The starting design is a 71-residue minibinder that lays its first and third helices against a helical surface of its target, a zinc-finger domain-containing protein from Lentisphaerota.

Target: MMEHYTKEELDQYRNGGMSVLGKIRCSAHLKSCPECAKLLDELNADDQLLRDLRGSVEIYQQLAPKTNPGSTPKTA

Starting design: SIRMLVRRIMRLIALLLAADSEEERRRIVREMKRLIDMIRMEHRRNGEGSPRFVEEAISLTEQVIDQAENN

Computed backbone of the complex, before any changes:
């Protein structure tokens, strides 16, 4: 069967877990393999959406009503 | 798709933050729980999304639900 990168390997490619030589090989493969290119596009879309979701959750946690008087008023 | 479900969750989080009543907050939380179940089913049935993406999306959403229910 044709050689393909796994989702885990493509994740490493995106996140910097792959060596410089490994990234060059993977990049070259992506130009010639539509299946791996599609998989990478899916991972990029997933990662962007996860960042957006994390941002939304962070905003909620920061702004949602809660009783958290952990800091005293600052002396000016 | 799972991506669409996650986008709906993000919209619900914004609505939850803006909600004016406890009843509206409970309704929104209920919908968020329903969407999590749908994400699990889509992932299990057709393998959409990486396990990492699905697990983190659900975990982040559950953090909001837990905070909303415990406050």

The binder's first helix follows the target from Glu42 to Ala64. Its third helix runs alongside, from a salt bridge with target Asp11, over Leu50, Leu53 and Val57, to Tyr60 and Gln61. Every structure and outcome here is a computed prediction, not a laboratory measurement.

Problem: The first variant makes the swaps L5M, M10I, Q63R and Q67L. In helix 1, Leu5 has no steady contact and Met10 rests on target Asp52 and Leu53. In helix 3, Gln63 hydrogen-bonds to target Gln61, and Gln67 lies against target Tyr60 and Gln61. Does predicted binding improve?

Solution: No, it stays about the same, and the starting design stays. Ile10 and Leu67 keep their predecessors' partners, while Arg63 only grazes the target.

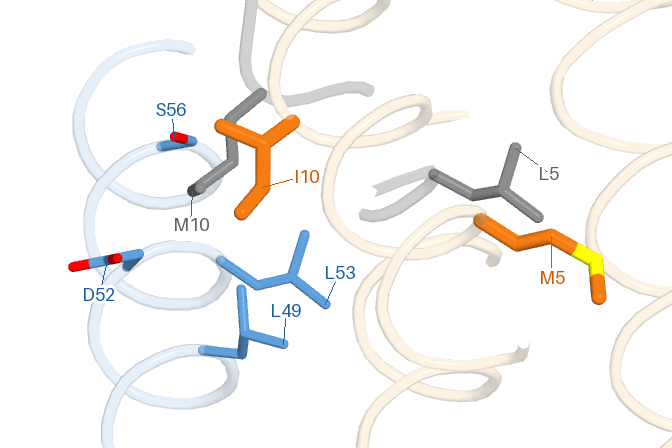
M10I and L5M with target Asp52 and Leu53, showing old side chains in gray, new ones in orange and target residues in blue. Only one of the repeated predictions is pictured each time, with dashes for its possible hydrogen bonds; a bond that most other predictions lack is treated as absent in the text.

Problem: Binder Ile9, in helix 1, brushes target Leu53. In helix 3, Gln63 bonds to target Gln61 and Ala68 skims target Tyr60. With I9L, Q63T and A68Q, is predicted binding better, worse or the same?

Solution: The same, so the swaps are dropped. Thr63 loses its hydrogen bond while Gln68 gains one to target Tyr60, perhaps an even trade.

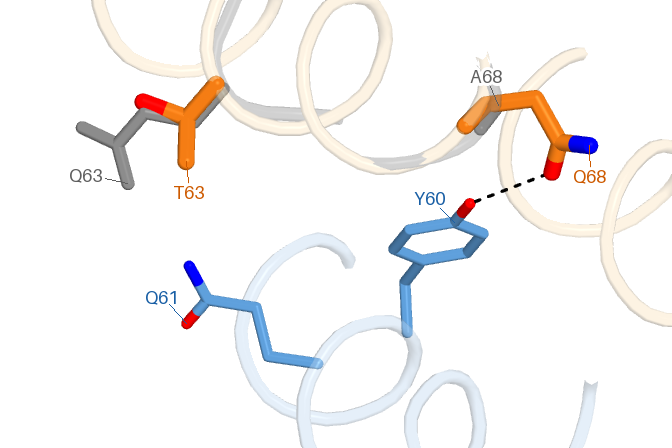
Q63T and A68Q with target Tyr60 and Gln61, the old binder laid onto the new pose.

Problem: Binder Leu17, in helix 1, meets target Tyr60, Leu63 and Ala64, and Phe53, in helix 3, covers target Asp46, Leu49 and Leu50. Loop residue Gly49 grazes the target, and Met38 in helix 2 has no steady partner. True or false: L17I, M38E, G49V and F53M together would outperform the starting design in predicted binding.

Solution: False, the two would tie, and nothing is kept. Met53 covers the same patch, and Ile17 trades target Ala64 for Ile59, suggesting some latitude among hydrophobic side chains.

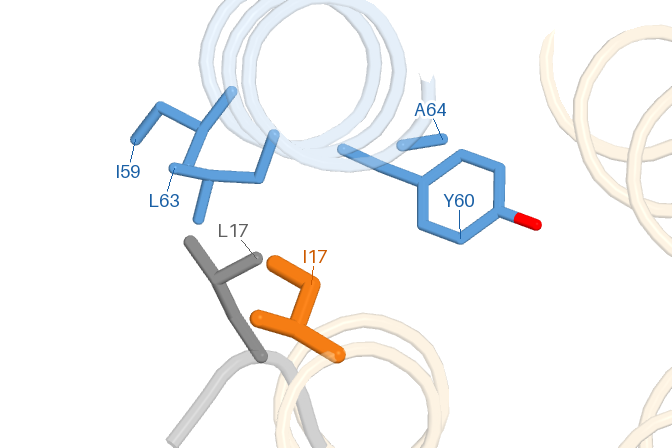
L17I with target Ile59, Tyr60, Leu63 and Ala64.

Problem: Binder Val6, in helix 1, sits on target Leu49 and Leu53, while Leu5 and helix 2's Lys33 make no lasting contact. Is a variant with L5M, V6I and K33Y expected to keep, gain or lose binding?

Solution: It is expected to keep it, and the starting design remains. Ile6 reaches the same leucines, so its extra carbon apparently adds little.

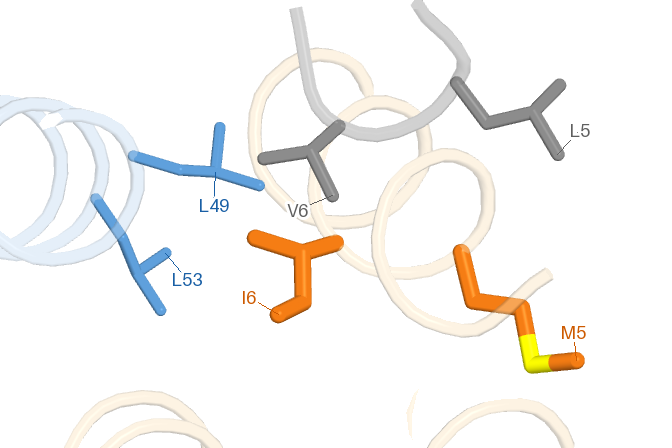
V6I and L5M with target Leu49 and Leu53.

Problem: Binder Leu60, in helix 3, lies across target Leu53, Arg54 and Val57. Leu17 meets target Tyr60, Leu63 and Ala64, and Gly49 skims target Lys7 and Asp46. Do L17M, G49A and L60M leave predicted binding unchanged?

Solution: Yes, essentially, and they are set aside. Met60 loses target Val57 and Met17 settles on target Ile59 and Tyr60. A new backbone hydrogen bond from binder Glu48 to target Lys7 may offset the lost packing.

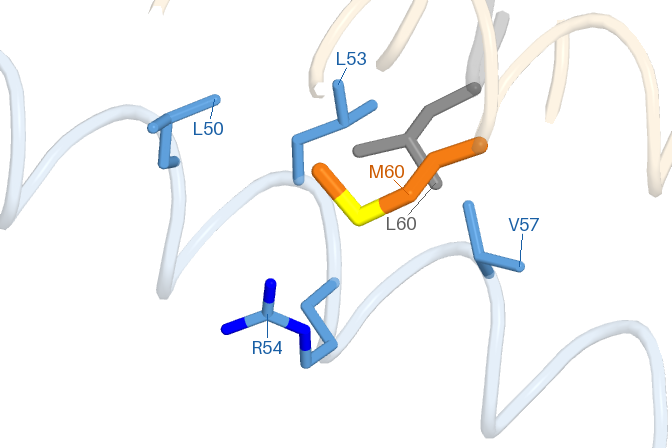
L60M with target Leu53, Arg54 and Val57.

Problem: Binder Val6 touches target Leu49 and Leu53, and loop residue Gly47 brushes target Lys7. Leu17 and helix 3's Val64 both meet target Tyr60 and nearby residues. Do V6Y, L17F, G47L and V64A strengthen modelled binding?

Solution: No, the variant is predicted to bind worse and is discarded. Tyr6, Phe17 and Ala64 keep the old partners, and Phe17 adds target Pro65, so the contacts do not explain the decline.

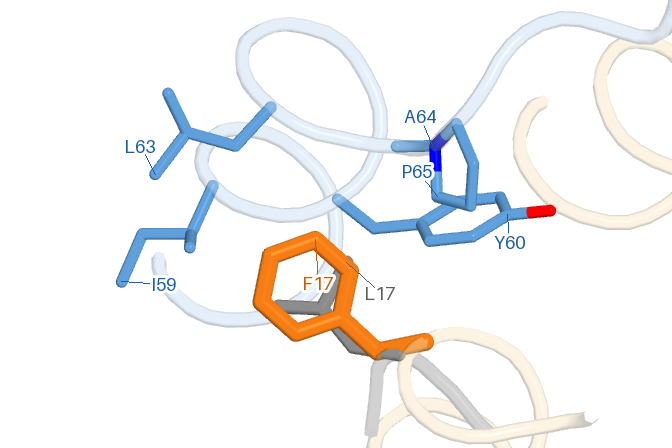
L17F with target Tyr60, Leu63, Ala64 and Pro65.

Problem: In the binder's loop before helix 3, Gly49 lightly touches target Lys7 and Asp46, and Ser50 just reaches the same aspartate. Is a variant with G49V and S50T predicted to be better, worse or the same?

Solution: Better, and it becomes the best design so far. Thr50 settles against target Lys7 and Asp11, and binder Glu48 makes a backbone hydrogen bond to that lysine, although binder Glu56 loses its salt bridge. Threonine's extra methyl group may help seat the loop. Val49 still only grazes the target, but neither swap is tested alone.

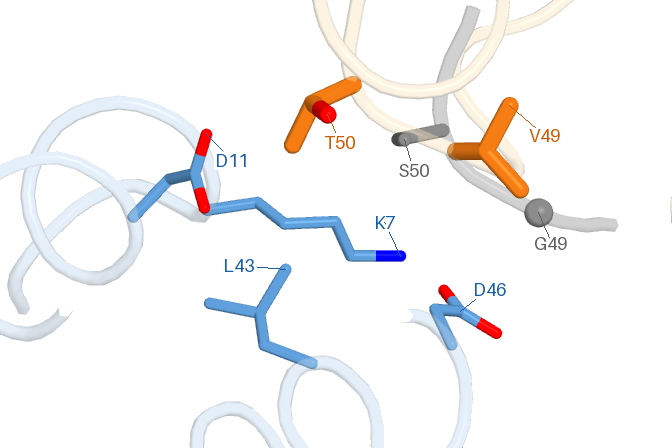
S50T and G49V with target Lys7, Asp11, Leu43 and Asp46.

Problem: Binder Arg3, in helix 1, pairs with target Asp46 and touches target Leu49, and Gln63 bonds to target Gln61. Binder Glu42 in helix 2 and Pro51 at the start of helix 3 lack steady partners. True or false: R3K, E42R, P51A and Q63R would outperform the best design so far in predicted binding.

Solution: True, and all four are carried forward. Lys3 keeps the salt bridge, Arg63 adds packing against target Val57, and Ala51 makes a backbone hydrogen bond to target Glu8. Binder Arg52 gains a salt bridge to target Asp47, and Glu56 regains its own to target Arg54. Alanine has the backbone NH that proline lacks, which may help, though the credit cannot be divided.

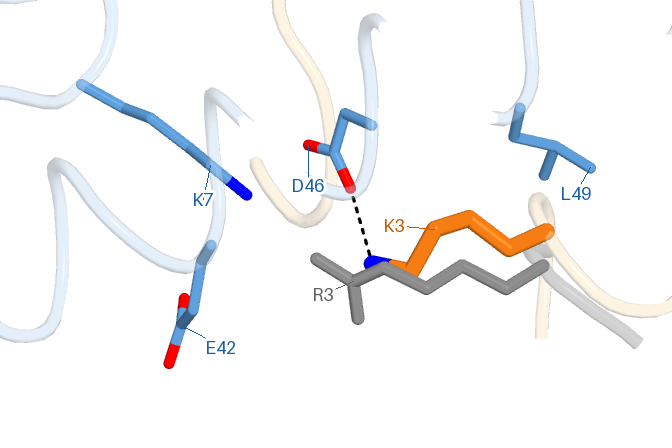
R3K with target Lys7, Glu42, Asp46 and Leu49.

Problem: Binder Ile9 skims target Leu53, and Leu17 meets target Tyr60, Leu63 and Ala64. Glu56, in helix 3, rests on target Leu50 and pairs with target Arg54. With I9V, L17I and E56Q, is binding expected to hold, rise or fall?

Solution: It is expected to hold, and the swaps are not kept. Ile17 loses target Ala64, and Gln56 replaces the salt bridge with a hydrogen bond, suggesting that a negative charge is dispensable there.

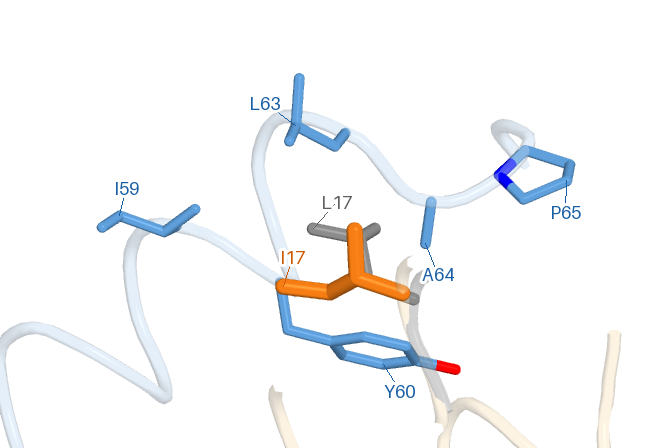
L17I with target Tyr60, Leu63 and Ala64.

Problem: Binder Arg52, early in helix 3, forms salt bridges with target Asp11 and Asp47. Leu16 in helix 1 leans on target Tyr60, and Glu22 in helix 2 has no steady contact. Do L16F, E22D and R52K leave computed binding unchanged?

Solution: No, it goes down, and the variant is dropped. Phe16 still meets target Tyr60, but Lys52 pairs only with target Asp11. Arginine's broad guanidinium group probably spans the aspartates better than lysine's amine.

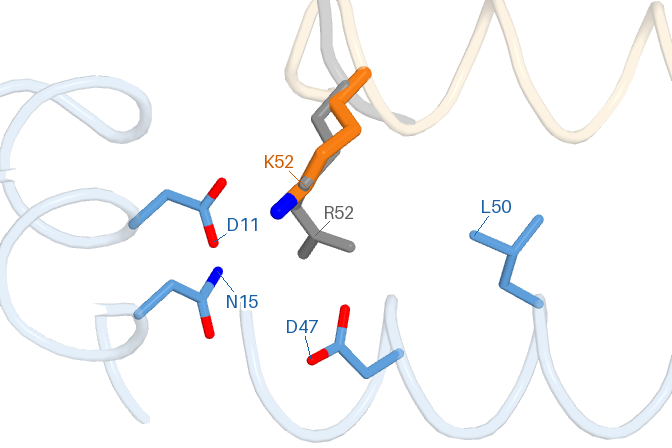
R52K with target Asp11 and Asp47.

Problem: Binder Lys3 meets target Asp46 and Leu49, Thr50 nestles against target Lys7, Glu8 and Asp11, and Arg63 contacts target Val57 and Gln61. Does restoring the original residues with K3R, T50S and R63Q improve predicted binding?

Solution: No, it worsens, so the reversals are rejected. Arg3 keeps the salt bridge, but Ser50 makes only glancing contacts and Gln63 misses target Val57. Looser packing at either site could be responsible.

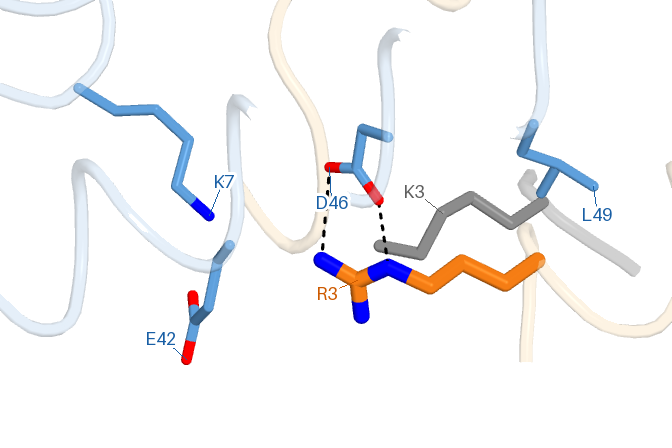
K3R with target Lys7, Asp46 and Leu49.

Problem: Binder Lys3 pairs with target Asp46, Met10 covers target Asp52 and Leu53, Ala51 bonds to target Glu8, and Arg52 bridges target Asp11 and Asp47. With K3W, M10T, A51N and R52Q, is modelled binding better, worse or the same?

Solution: Worse, and none is kept. Trp3, Thr10 and Asn51 make hydrogen bonds to target Asp46, Ser56 and Glu8 respectively, but Gln52 hardly reaches target Asp11. Losing Arg52's salt bridges is one plausible cause.

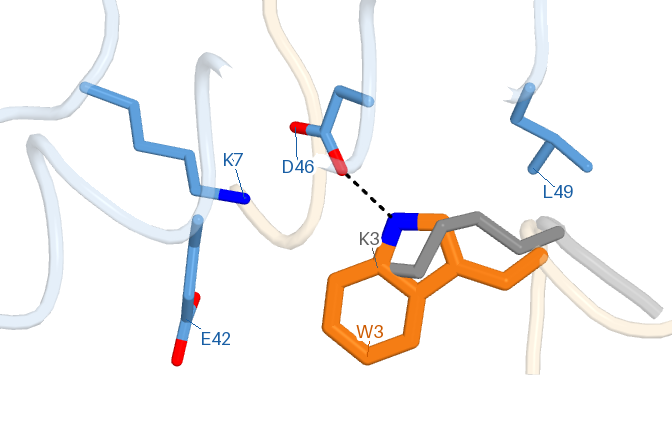
K3W with target Lys7, Asp46 and Leu49.

Problem: In helix 3, binder Arg52 holds target Asp11 and Asp47, while Ala57 brushes target Leu50 and Leu53. True or false: R52M with A57L is predicted to outperform the best design so far.

Solution: False, it is predicted to underperform and is discarded. Leu57 gains no firmer contact, and neutral Met52 cannot form salt bridges. Each replacement of Arg52 has accompanied a decline, which suggests that the arginine matters, though other swaps always came with it.

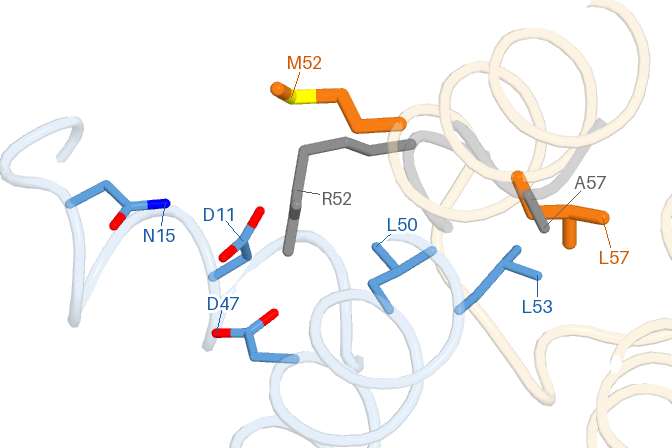
R52M and A57L with target Asp11, Asp47, Leu50 and Leu53.

Problem: Binder Gln67, late in helix 3, lies against target Tyr60 and hydrogen-bonds to target Gln61. Arg25, in helix 2, has no lasting contact. Are R25Q and Q67M expected to keep, gain or lose binding?

Solution: They are expected to keep it, and the best design so far stands. Met67 preserves the packing without the hydrogen bond, so that bond seems to contribute little.

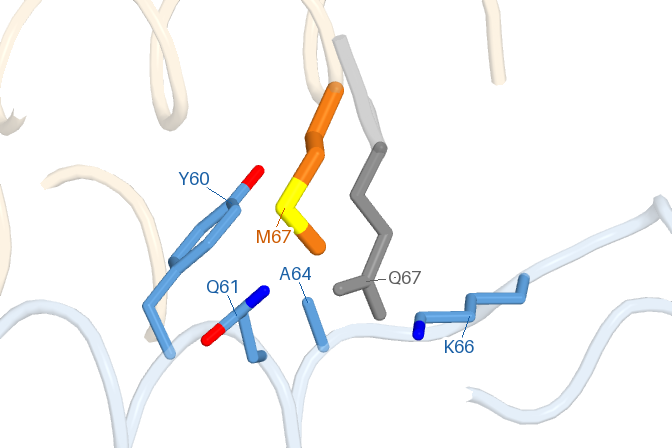
Q67M with target Tyr60 and Gln61.

Problem: Binder Lys3 pairs with target Asp46 but sits near the like-charged target Lys7. In helix 3, Glu56 pairs with target Arg54 and Thr61 skims target Leu53. Do K3I, E56R and T61I leave predicted binding unchanged?

Solution: No, it goes up, and this becomes the best design so far. Ile3 rests on target Leu49, Arg56 on target Leu50 and Ile61 on target Leu53. Better cover of these leucines and relief of the repulsion at target Lys7 may together outweigh the lost salt bridges.

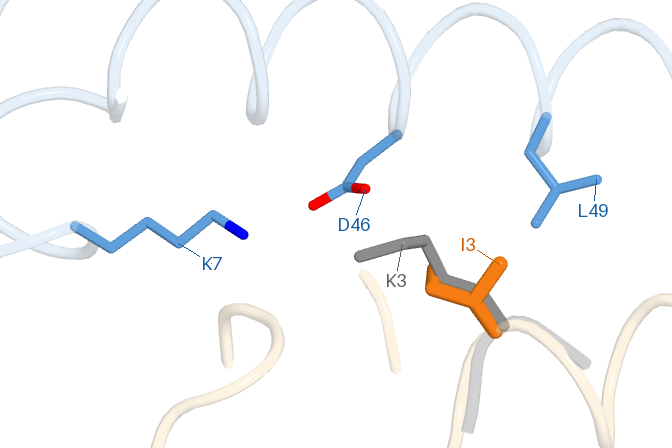
K3I with target Lys7, Asp46 and Leu49.

Problem: Binder Met10 lies on target Asp52 and Leu53, and loop residue Thr50 fits against target Lys7, Glu8 and Asp11. Do M10R and T50R improve computed binding?

Solution: No, it is far worse, and both are dropped. Arg10 adds hydrogen bonds to target Asp52 and Ser56, while Arg50 leaves the threonine's site to pair with target Asp46. Binder Glu48 and Ala51 lose their backbone hydrogen bonds, and Arg52 loses target Asp47. The long side chain probably unseats the loop, though a charge beside target Leu53 could also be costly.

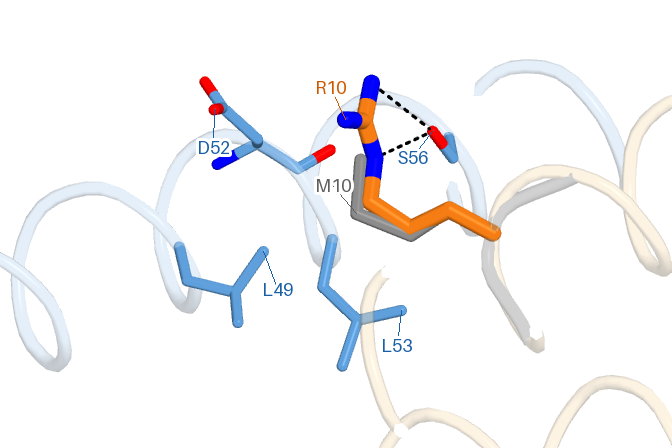
M10R with target Asp52, Leu53 and Ser56, the old binder laid onto the new pose.

Problem: Binder Leu16 leans on target Tyr60, and Leu60 on target Leu53 and Arg54. With L16V and L60T, is predicted binding better, worse or the same?

Solution: The same, so the leucines stay. Both smaller residues keep those partners, and Thr60 also reaches target Val57, suggesting that neither position needs leucine's full bulk.

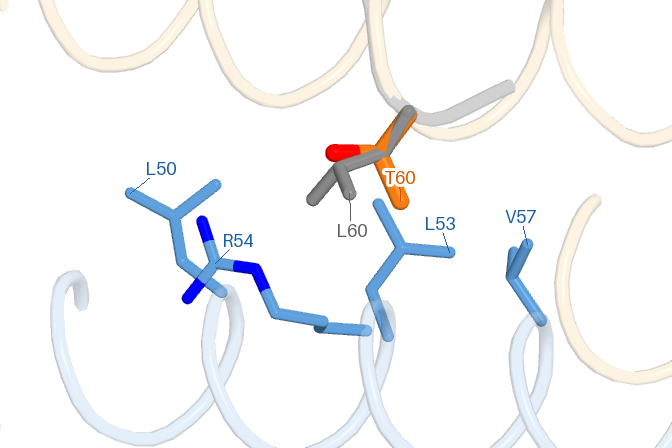
L60T with target Leu53, Arg54 and Val57.

Problem: In helix 3, binder Phe53 covers target Asp46 and Leu50, and Val64 meets target Val57 and Tyr60. True or false: F53Y with V64M would outperform the best design so far in modelled binding.

Solution: False, it would fall far short, and it is discarded. Met64 keeps the same partners, but Tyr53 leaves target Leu50 and hydrogen-bonds to target Asp11. Binder Thr50 loses target Lys7 and Glu8, and Glu48 loses its backbone hydrogen bond. The added hydroxyl may displace the loop, although Met64 cannot be ruled out.

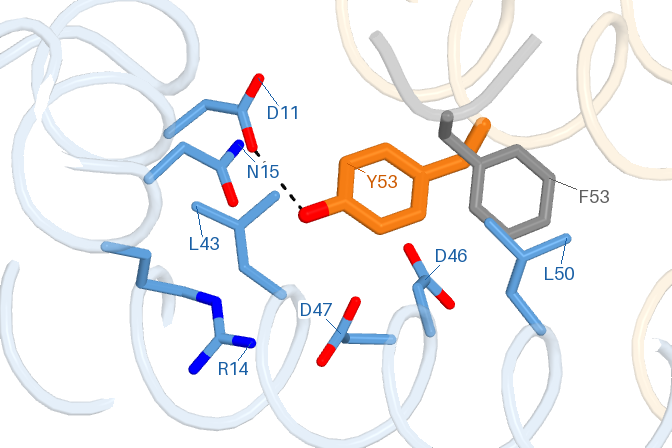
F53Y with target Asp11, Asp46 and Leu50.

The best design overall carries R3I, E42R, G49V, S50T, P51A, E56R, T61I and Q63R. It is predicted to bind far better than the start, with a confidently modelled interface.

Final design: SIIMLVRRIMRLIALLLAADSEEERRRIVREMKRLIDMIRMRHRRNGEVTARFVERAISLIERVIDQAENN

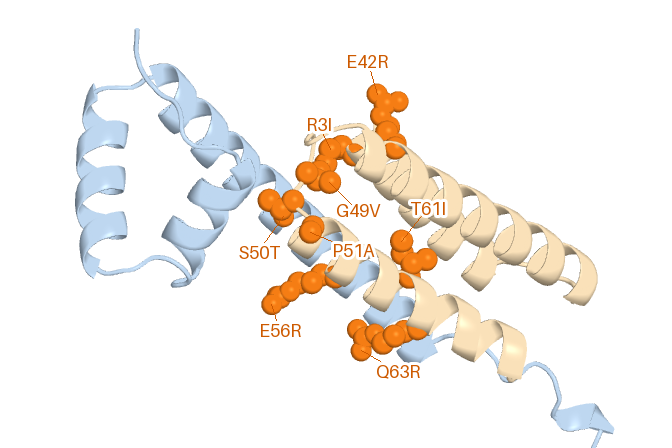
The final complex, with the target in pale blue, the binder in pale orange and side chains that differ from the start as orange spheres.

The predictions favor a binder that combines a hydrophobic face with a closely fitted polar site. On that face, binder Ile3, Val6, Met10, Phe53, Leu60 and Ile61 cover target Leu49, Leu50 and Leu53, while binder Ile13, Leu16, Leu17, Val64 and Gln67 surround target Tyr60. Modest swaps here often tie, and the salt bridges from binder positions 3 and 56 appear expendable.

At the polar site, they favor a compact threonine at binder position 50, a backbone at 51 that can bond to target Glu8, an arginine at 52 spanning target Asp11 and Asp47, and a nonpolar side chain at 53. Because the swaps come in groups, the cautions are inferences: avoid replacing Arg52, putting long charged residues at 10 and 50, or adding a hydroxyl at 53. A new hydrogen bond or salt bridge seems a poor trade if it draws the binder's loop away from target Lys7 and Glu8.